Designing a minibinder for a SnoaL-like protein

The target is a SnoaL-like domain-containing protein from Actinomycetes: MTDNIRDRVDLFLRVLEKYDFAAAQEMCTKKAVVWQNDGKKEQAIGERLDQFRSFVTTVDSIRYEVLRRFDAPDEVMQQHVLHLNMTDGSSNALNALLHFRFEDGLIDRIEEYVYPMPASGEAA

The starting binder has 70 residues: SKKEAIEKILKIARKEKGFSIEELIKIQNARKKGDKKGVSKKALKKYEKLVKTGEEVQKYLEKAEEKFGN

Structure prediction before any mutation:
């Protein structure tokens, strides 16, 4: 029964990879908010998606590589790598923890914690 | 419980204030080039703390998967 919200998170990532921010917003409640660990207050989902829309003007492609996922009723916690191919030819990867809260099958809150990549081969 | 595990992981994740995505990209690009110009020692220390926090978060998430696994 919880497989539905895992599938919804997968779809959310897929629509973001396509830069389909209208579809992404439709997957969220009207009151949905996003909080990020960058010292700013939470934002309405529409404001966060507008920021992401502006950000991707410098990004040729996005890919989410899900490493692990853990869910509870109406919640999904996920660790992924965000892969970015930038318009200037560079590539970047960021480690992230996301926590999704659902309400009636729609995303109602996202907490996003973005980290540098672990030092597995690069800094060791 | 699953909810308690989630709250524990979130508490760990909240220990360090992070950077925006854009800031992290700039720091990572500077590190790749070996060019520390424009990145303060303070920012580099914060970056290293965030690497460790991300590793700690991963460790607890792995424990939660083991305990409650699919």
């Amino acid at each position: 029964m919880t497989d539905n919200i895992r599938d919804r998170v997968d779809l959310f990532l897929r629509v973001l990879e396509k830069y389909d921010f209208a579809a992404a917003q439709e997957m969220c409640t009207k009151k949905a908010v996003v909080w990020q660990n960058d010292g700013k207050k939470e934002q309405a989902i529409g404001e966060r998606l507008d920021q992401f829309r502006s950000f991707v003007t410098t990004v040729d492609s996005i890919r989410y590589e899900v490493l692990r996922r853990f869910d509870a009723p109406d919640e999904v916690m996920q660790q992924h790598v965000l892969h970015l191919n930038m318009t200037d030819g560079s590539s970047n990867a960021l480690n992230a923890l996301l926590h999704f809260r659902f309400e009636d099958g729609l995303i109602d809150r996202i907490e996003e914690y973005v980290y540098p990549m672990p030092a597995s081969g690069e800094a060791a | 419980s699953k909810k308690e595990a989630i709250e524990k992981i979130l508490k760990i994740a909240r220990k360090e204030k992070g950077f925006s995505i854009e800031e992290l990209i700039k720091i990572q690009n500077a590190r790749k080039k070996g060019d520390k110009k424009g990145v303060s020692k303070k920012a580099l220390k914060k970056y290293e703390k965030l690497v460790k926090t991300g590793e700690e978060v991963q460790k607890y998430l792995e424990k939660a998967e083991e305990k409650f696994g699919n």

Every structure and binding effect here is computed rather than measured.

The site lies mostly on the target's strands. Binder helix 1 runs across target F70, M77, H99 and Y113, and the following loop meets target N37. Helix 2 covers target F55 and L94, while helix 3 stretches from target P116 to R68. Each variant makes swaps in the parent sequence, the best binder so far.

1. What does K32→R/Q58→S do? K32 in helix 2 hydrogen-bonds to the target's S91 backbone, while Q58 in helix 3 touches target R68 and bonds to Q79. Result: The predicted effect is neutral, and the parent sequence stays. Both new residues keep those hydrogen bonds, which may explain the tolerance, although binder E62 loses its salt bridge to target R68.

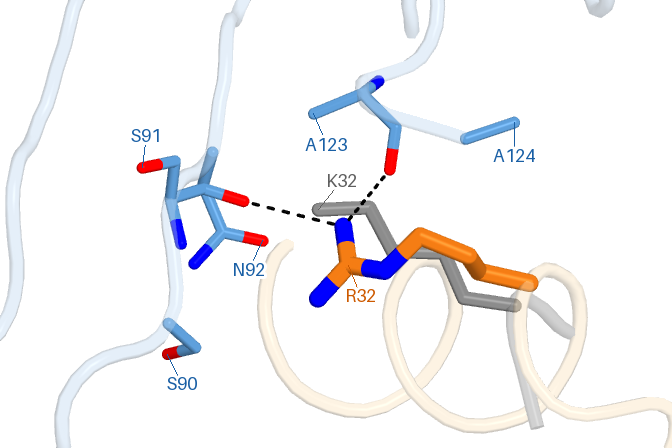
K32→R near target S91, N92 and A124, with the old side chain gray, the new one orange and target residues blue. Each close-up shows one of several predicted models, with close polar atoms joined by dashes; a bond that most other predictions lack is treated as absent in the text.

2. I9 in helix 1 rests on target M77, and E62 in helix 3 packs and pairs with target R68. How does I9→Q/E62→D fare? Result: The modelled interaction gets weaker, so the swaps are dropped. Q9 only grazes target L97, and D62 keeps the salt bridge without the packing. A polar amide probably suits the greasy patch poorly, though the shorter acid may share the blame.

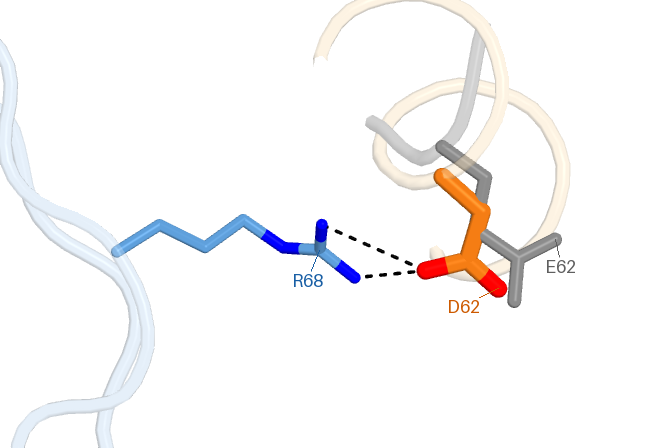
E62→D beside target R68, with the old binder overlaid on the new pose.

3. In helix 1, I6 contacts target F70 and E75, while A13 touches target Y113 and bonds through its backbone to Y115. What follows from I6→T/A13→I? Result: The pair is predicted to be tolerated, but is not adopted. T6 makes only glancing contacts, and I13 stays on target Y113. New packing on that ring by binder L50 and T53 may offset the losses.

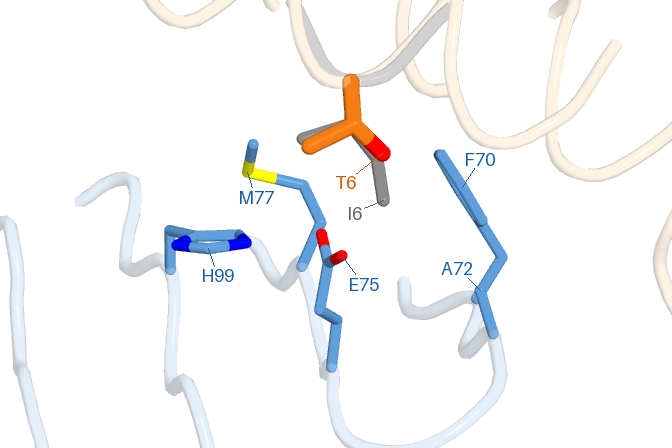
I6→T among target F70, E75, M77 and H99.

4. Loop residue G18 shares a backbone hydrogen bond with target N37, and F68 in helix 3 leans on target F70. What about G18→H/F68→L? Result: The modelled interaction holds steady, as does the parent sequence. H18 keeps the backbone bond and reaches target Y113 and Y115, perhaps compensating for the smaller L68, which scarcely meets target F70.

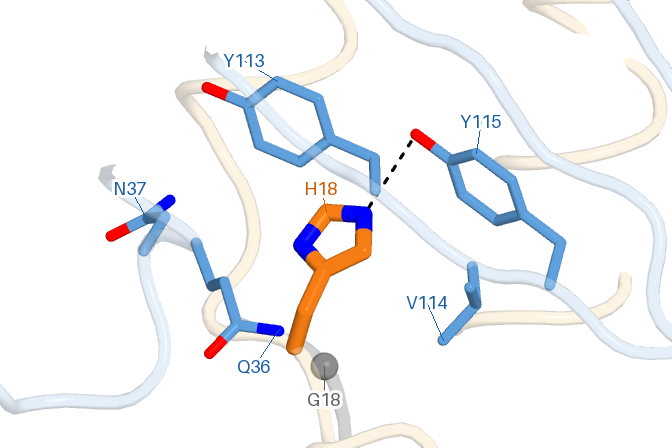
G18→H beside target N37, Y113 and Y115.

5. How does I9→V/E16→I play out, given that I9 sits on target M77 and loop residue E16 brushes target N37? Result: By the model, this variant is about as likely to bind, and it is set aside. V9 contacts target M77 and L97, while I16 remains peripheral. Unlike glutamine, valine keeps position 9 hydrophobic, which may be what this patch requires.

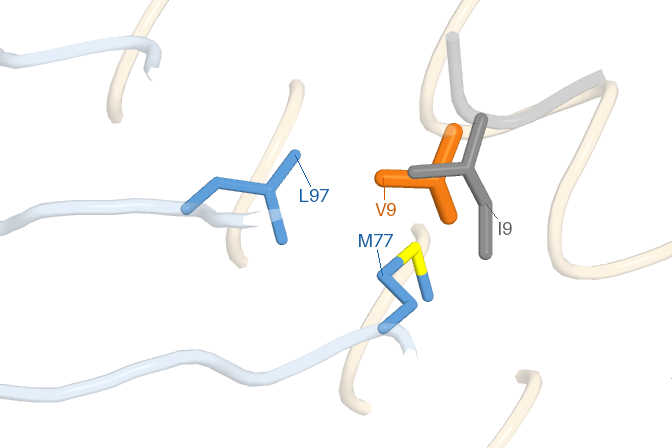
I9→V next to target M77 and L97.

6. L10 in helix 1 lies against target M77, H99 and Y113, and A64 in helix 3 against target F70. What happens with L10→G/A64→T? Result: Predicted binding is essentially unchanged, so the parent sequence stands. G10 gives up most of leucine's contact, while T64 stays on target F70. Extra packing by binder I6 and L61 may make up the difference.

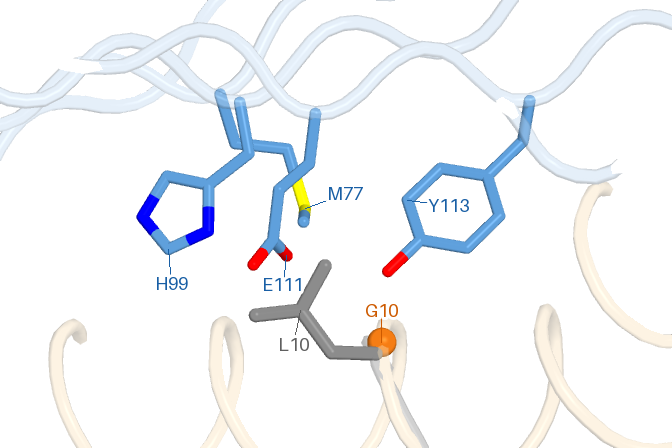
L10→G facing target M77, H99, E111 and Y113.

7. And A13→G/A64→P, replacing the helix 1 alanine at target Y113 and Y115 and the helix 3 alanine at target F70? Result: This pair is predicted to be damaging and is discarded. G13 only skims the tyrosines, and P64 has no lasting contact. Glycine loosens helices and proline interrupts their hydrogen bonding, so either could be responsible.

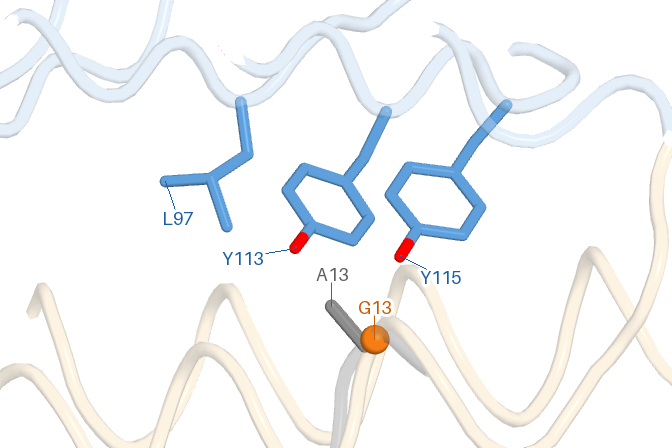
A13→G near target L97, Y113 and Y115.

8. K32 bonds to the target's S91 backbone, and E55 in helix 3 hardly reaches target P118. Where does K32→E/E55→Y lead? Result: The predicted effect is neutral, and neither swap is kept. Neither new side chain holds a stable target contact, suggesting that the bond to target S91 is dispensable.

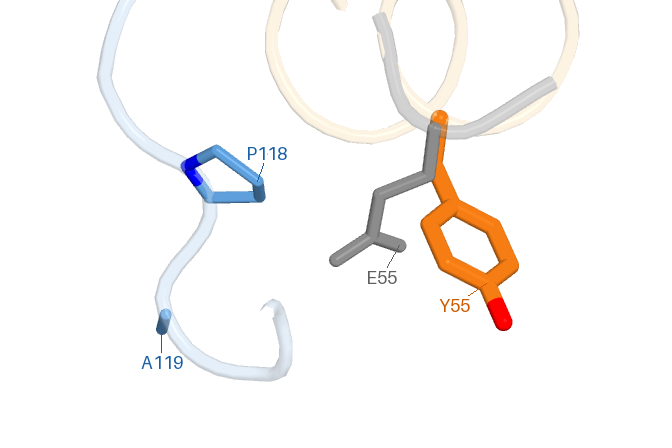
E55→Y near target P118 and A119.

9. A13 meets target Y113 and Y115, while I21 in helix 2 nestles against target F55, L94 and V114. What comes of A13→M/I21→Q? Result: The model finds binding about equally likely, leaving the parent sequence in place. M13 spreads over target M77, L97 and Y113. Q21 leaves target F55 but hydrogen-bonds to R48, so gains and losses may cancel.

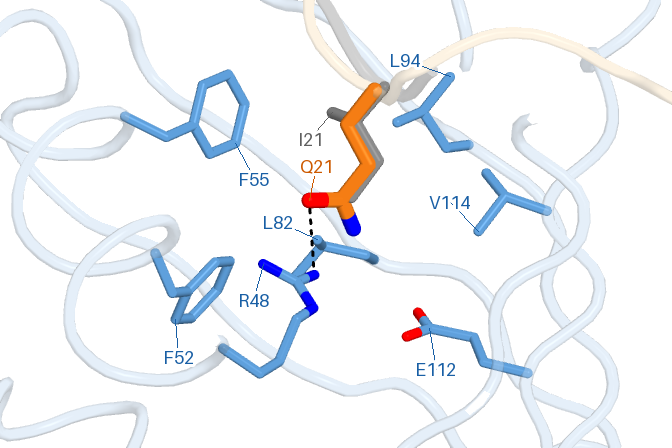
I21→Q among target R48, F55, L94 and V114.

10. R14 in helix 1 forms a salt bridge with target E111 and a hydrogen bond with Y113, and V51 in helix 3 touches target P116. What does R14→M/V51→I bring? Result: The swaps are predicted to be tolerated and go no further. M14 loses the polar bonds but still lies on target Y113, and I51 extends to target P118. The retained and added packing may be enough to cover the loss.

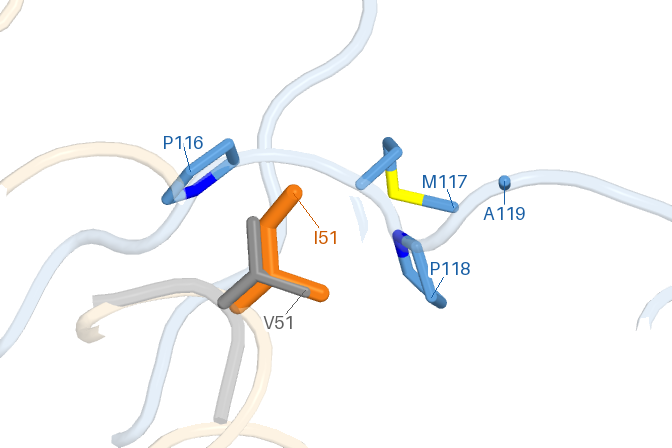
V51→I beside target P116 and P118.

11. In helix 1, K2 touches target F70, A72 and the D71 backbone, while L10 covers target M77, H99 and Y113. How does K2→R/L10→K compare? Result: The modelled interaction gets stronger, and this variant becomes the parent sequence. R2 repeats the old contacts. K10 still lies along target M77 and H99, adding a hydrogen bond to H99 and a salt bridge to E111. Lysine's greasy stem and charged tip plausibly suit this mixed surface, though neither swap is tested alone.

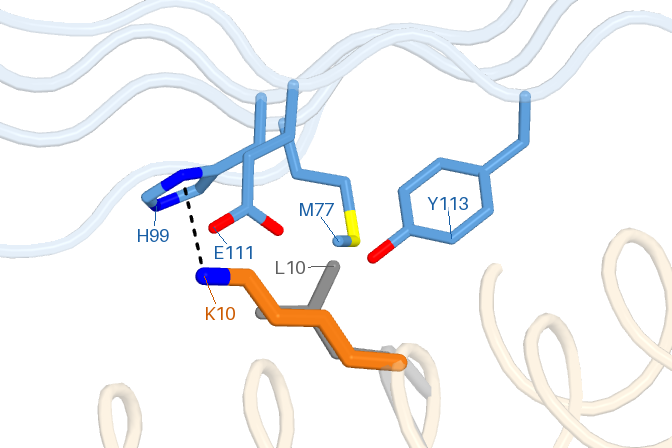
L10→K among target M77, H99, E111 and Y113.

12. I6 now rests on target F70 and M77, and Y47 in helix 3 on target P116. What is the effect of I6→K/Y47→L? Result: By the model, the variant is less likely to bind, and it is dropped. K6 gains a salt bridge to target E75 but leaves F70, while L47 stays on target P116. A charge beside the hydrophobic patch may be costly, as may losing the tyrosine ring.

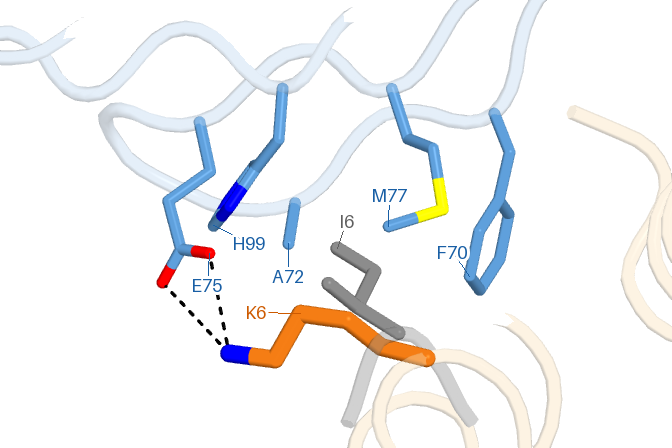
I6→K near target F70, E75 and M77.

13. K3 in helix 1 pairs with target E75, and I25 in helix 2 contacts target F55, L84 and N92. What about K3→E/I25→L? Result: Modelled binding stays level, and the parent sequence is retained. E3 trades the salt bridge for contact with target A72, and L25 adds target L94 to the existing packing. That bridge seems optional, and leucine appears to fill isoleucine's role.

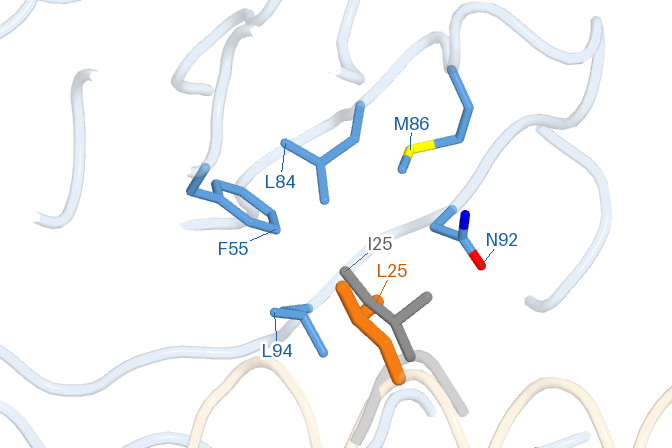
I25→L among target F55, L84, N92 and L94.

14. Q28 in helix 2 hydrogen-bonds to the target backbone at A93 and M117, while T53 in helix 3 touches target Y115. How does Q28→L/T53→L do? Result: There is no clear predicted change, so neither swap carries forward. L28 settles against target N92 and L53 remains on target Y115. Packing, plus a new bond from binder K32 to target N92, may replace the lost hydrogen bonds.

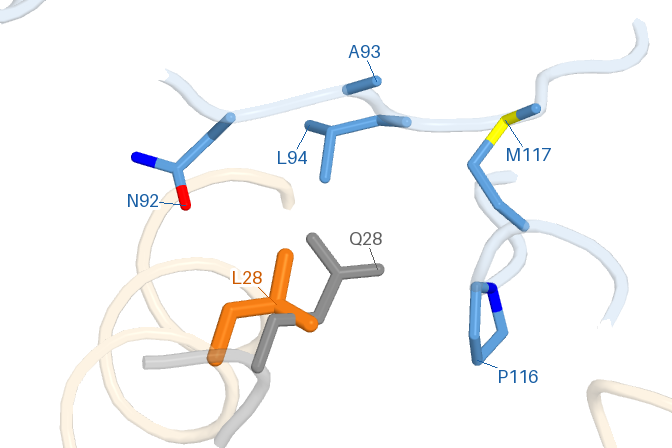
Q28→L beside target N92, A93 and M117.

15. The backbone of loop residue E16 now bonds to target N37, and Y47 leans on target P116. What follows from E16→H/Y47→R? Result: The pair is predicted to be tolerated, without displacing the parent sequence. Both contacts persist, and R47 adds a salt bridge to target E122. Such a bridge near the chain's end may be too exposed to contribute much.

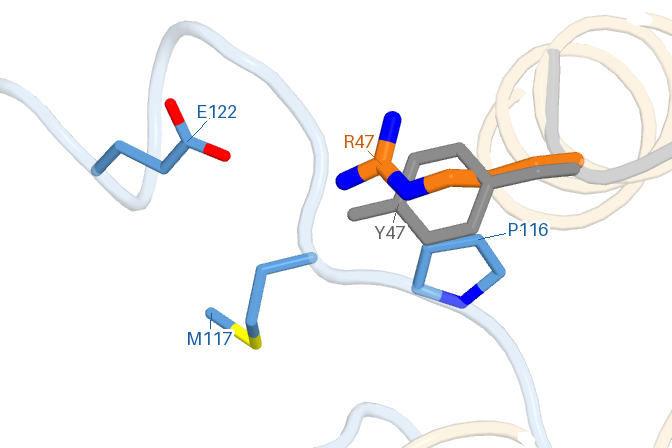
Y47→R near target P116, M117 and E122.

16. N29 in helix 2 grazes target N92, while L61 in helix 3 sits on target R68, F70 and M77. What does N29→I/L61→M do? Result: The predicted effect is positive, and both swaps join the parent sequence. I29 still only brushes target N92, whereas M61 keeps leucine's contacts and also reaches target Q78, Q79 and L97. Long, flexible methionine probably fits the strand surface better, although a contribution from I29 cannot be excluded.

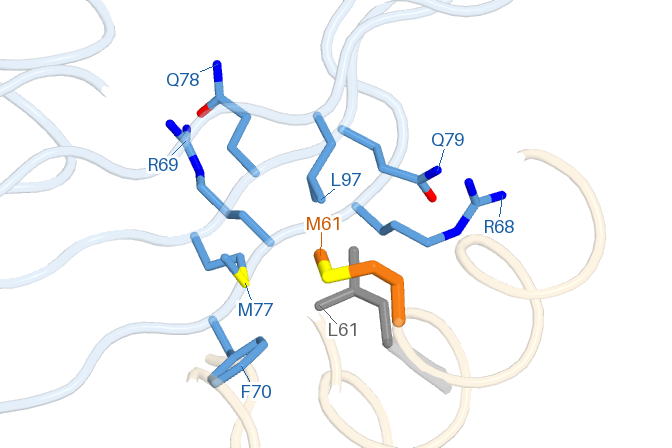
L61→M among target R68, F70, M77, Q78, Q79 and L97.

The best design overall carries K2→R/L10→K/N29→I/L61→M and is predicted to bind better than the start, with a confidently modelled interface: SRKEAIEKIKKIARKEKGFSIEELIKIQIARKKGDKKGVSKKALKKYEKLVKTGEEVQKYMEKAEEKFGN

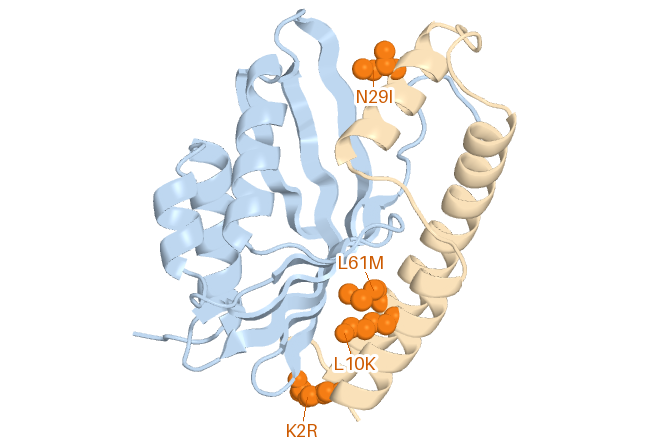
The final complex, with the target pale blue, the binder pale orange and side chains that differ from the start as orange spheres.

What, then, does this target want? The predictions favor hydrophobic cover over target F70, M77 and L97, supplied by binder I6, isoleucine or valine at 9, and methionine at 61. Beside that patch they favor lysine at binder position 10, reaching target H99 and E111. The evidence for K10 comes paired with R2, and that for M61 with I29.

In the preferred model, binder I21, L24 and I25 cover the nonpolar area around target F55 and L94, the loop backbone bonds to target N37, and binder Y47, L50 and V51 surround target P116. Positions 21 and 47 can also accept a polar residue that keeps some packing and finds a partner.

The predictions argue against variants that put glutamine at 9 with a shorter acid at 62, lysine at 6 with leucine at 47, or glycine at 13 with proline at 64. An extra salt bridge does not reliably improve modelled binding, so they favor intact helices and close packing, with charges placed where that packing survives.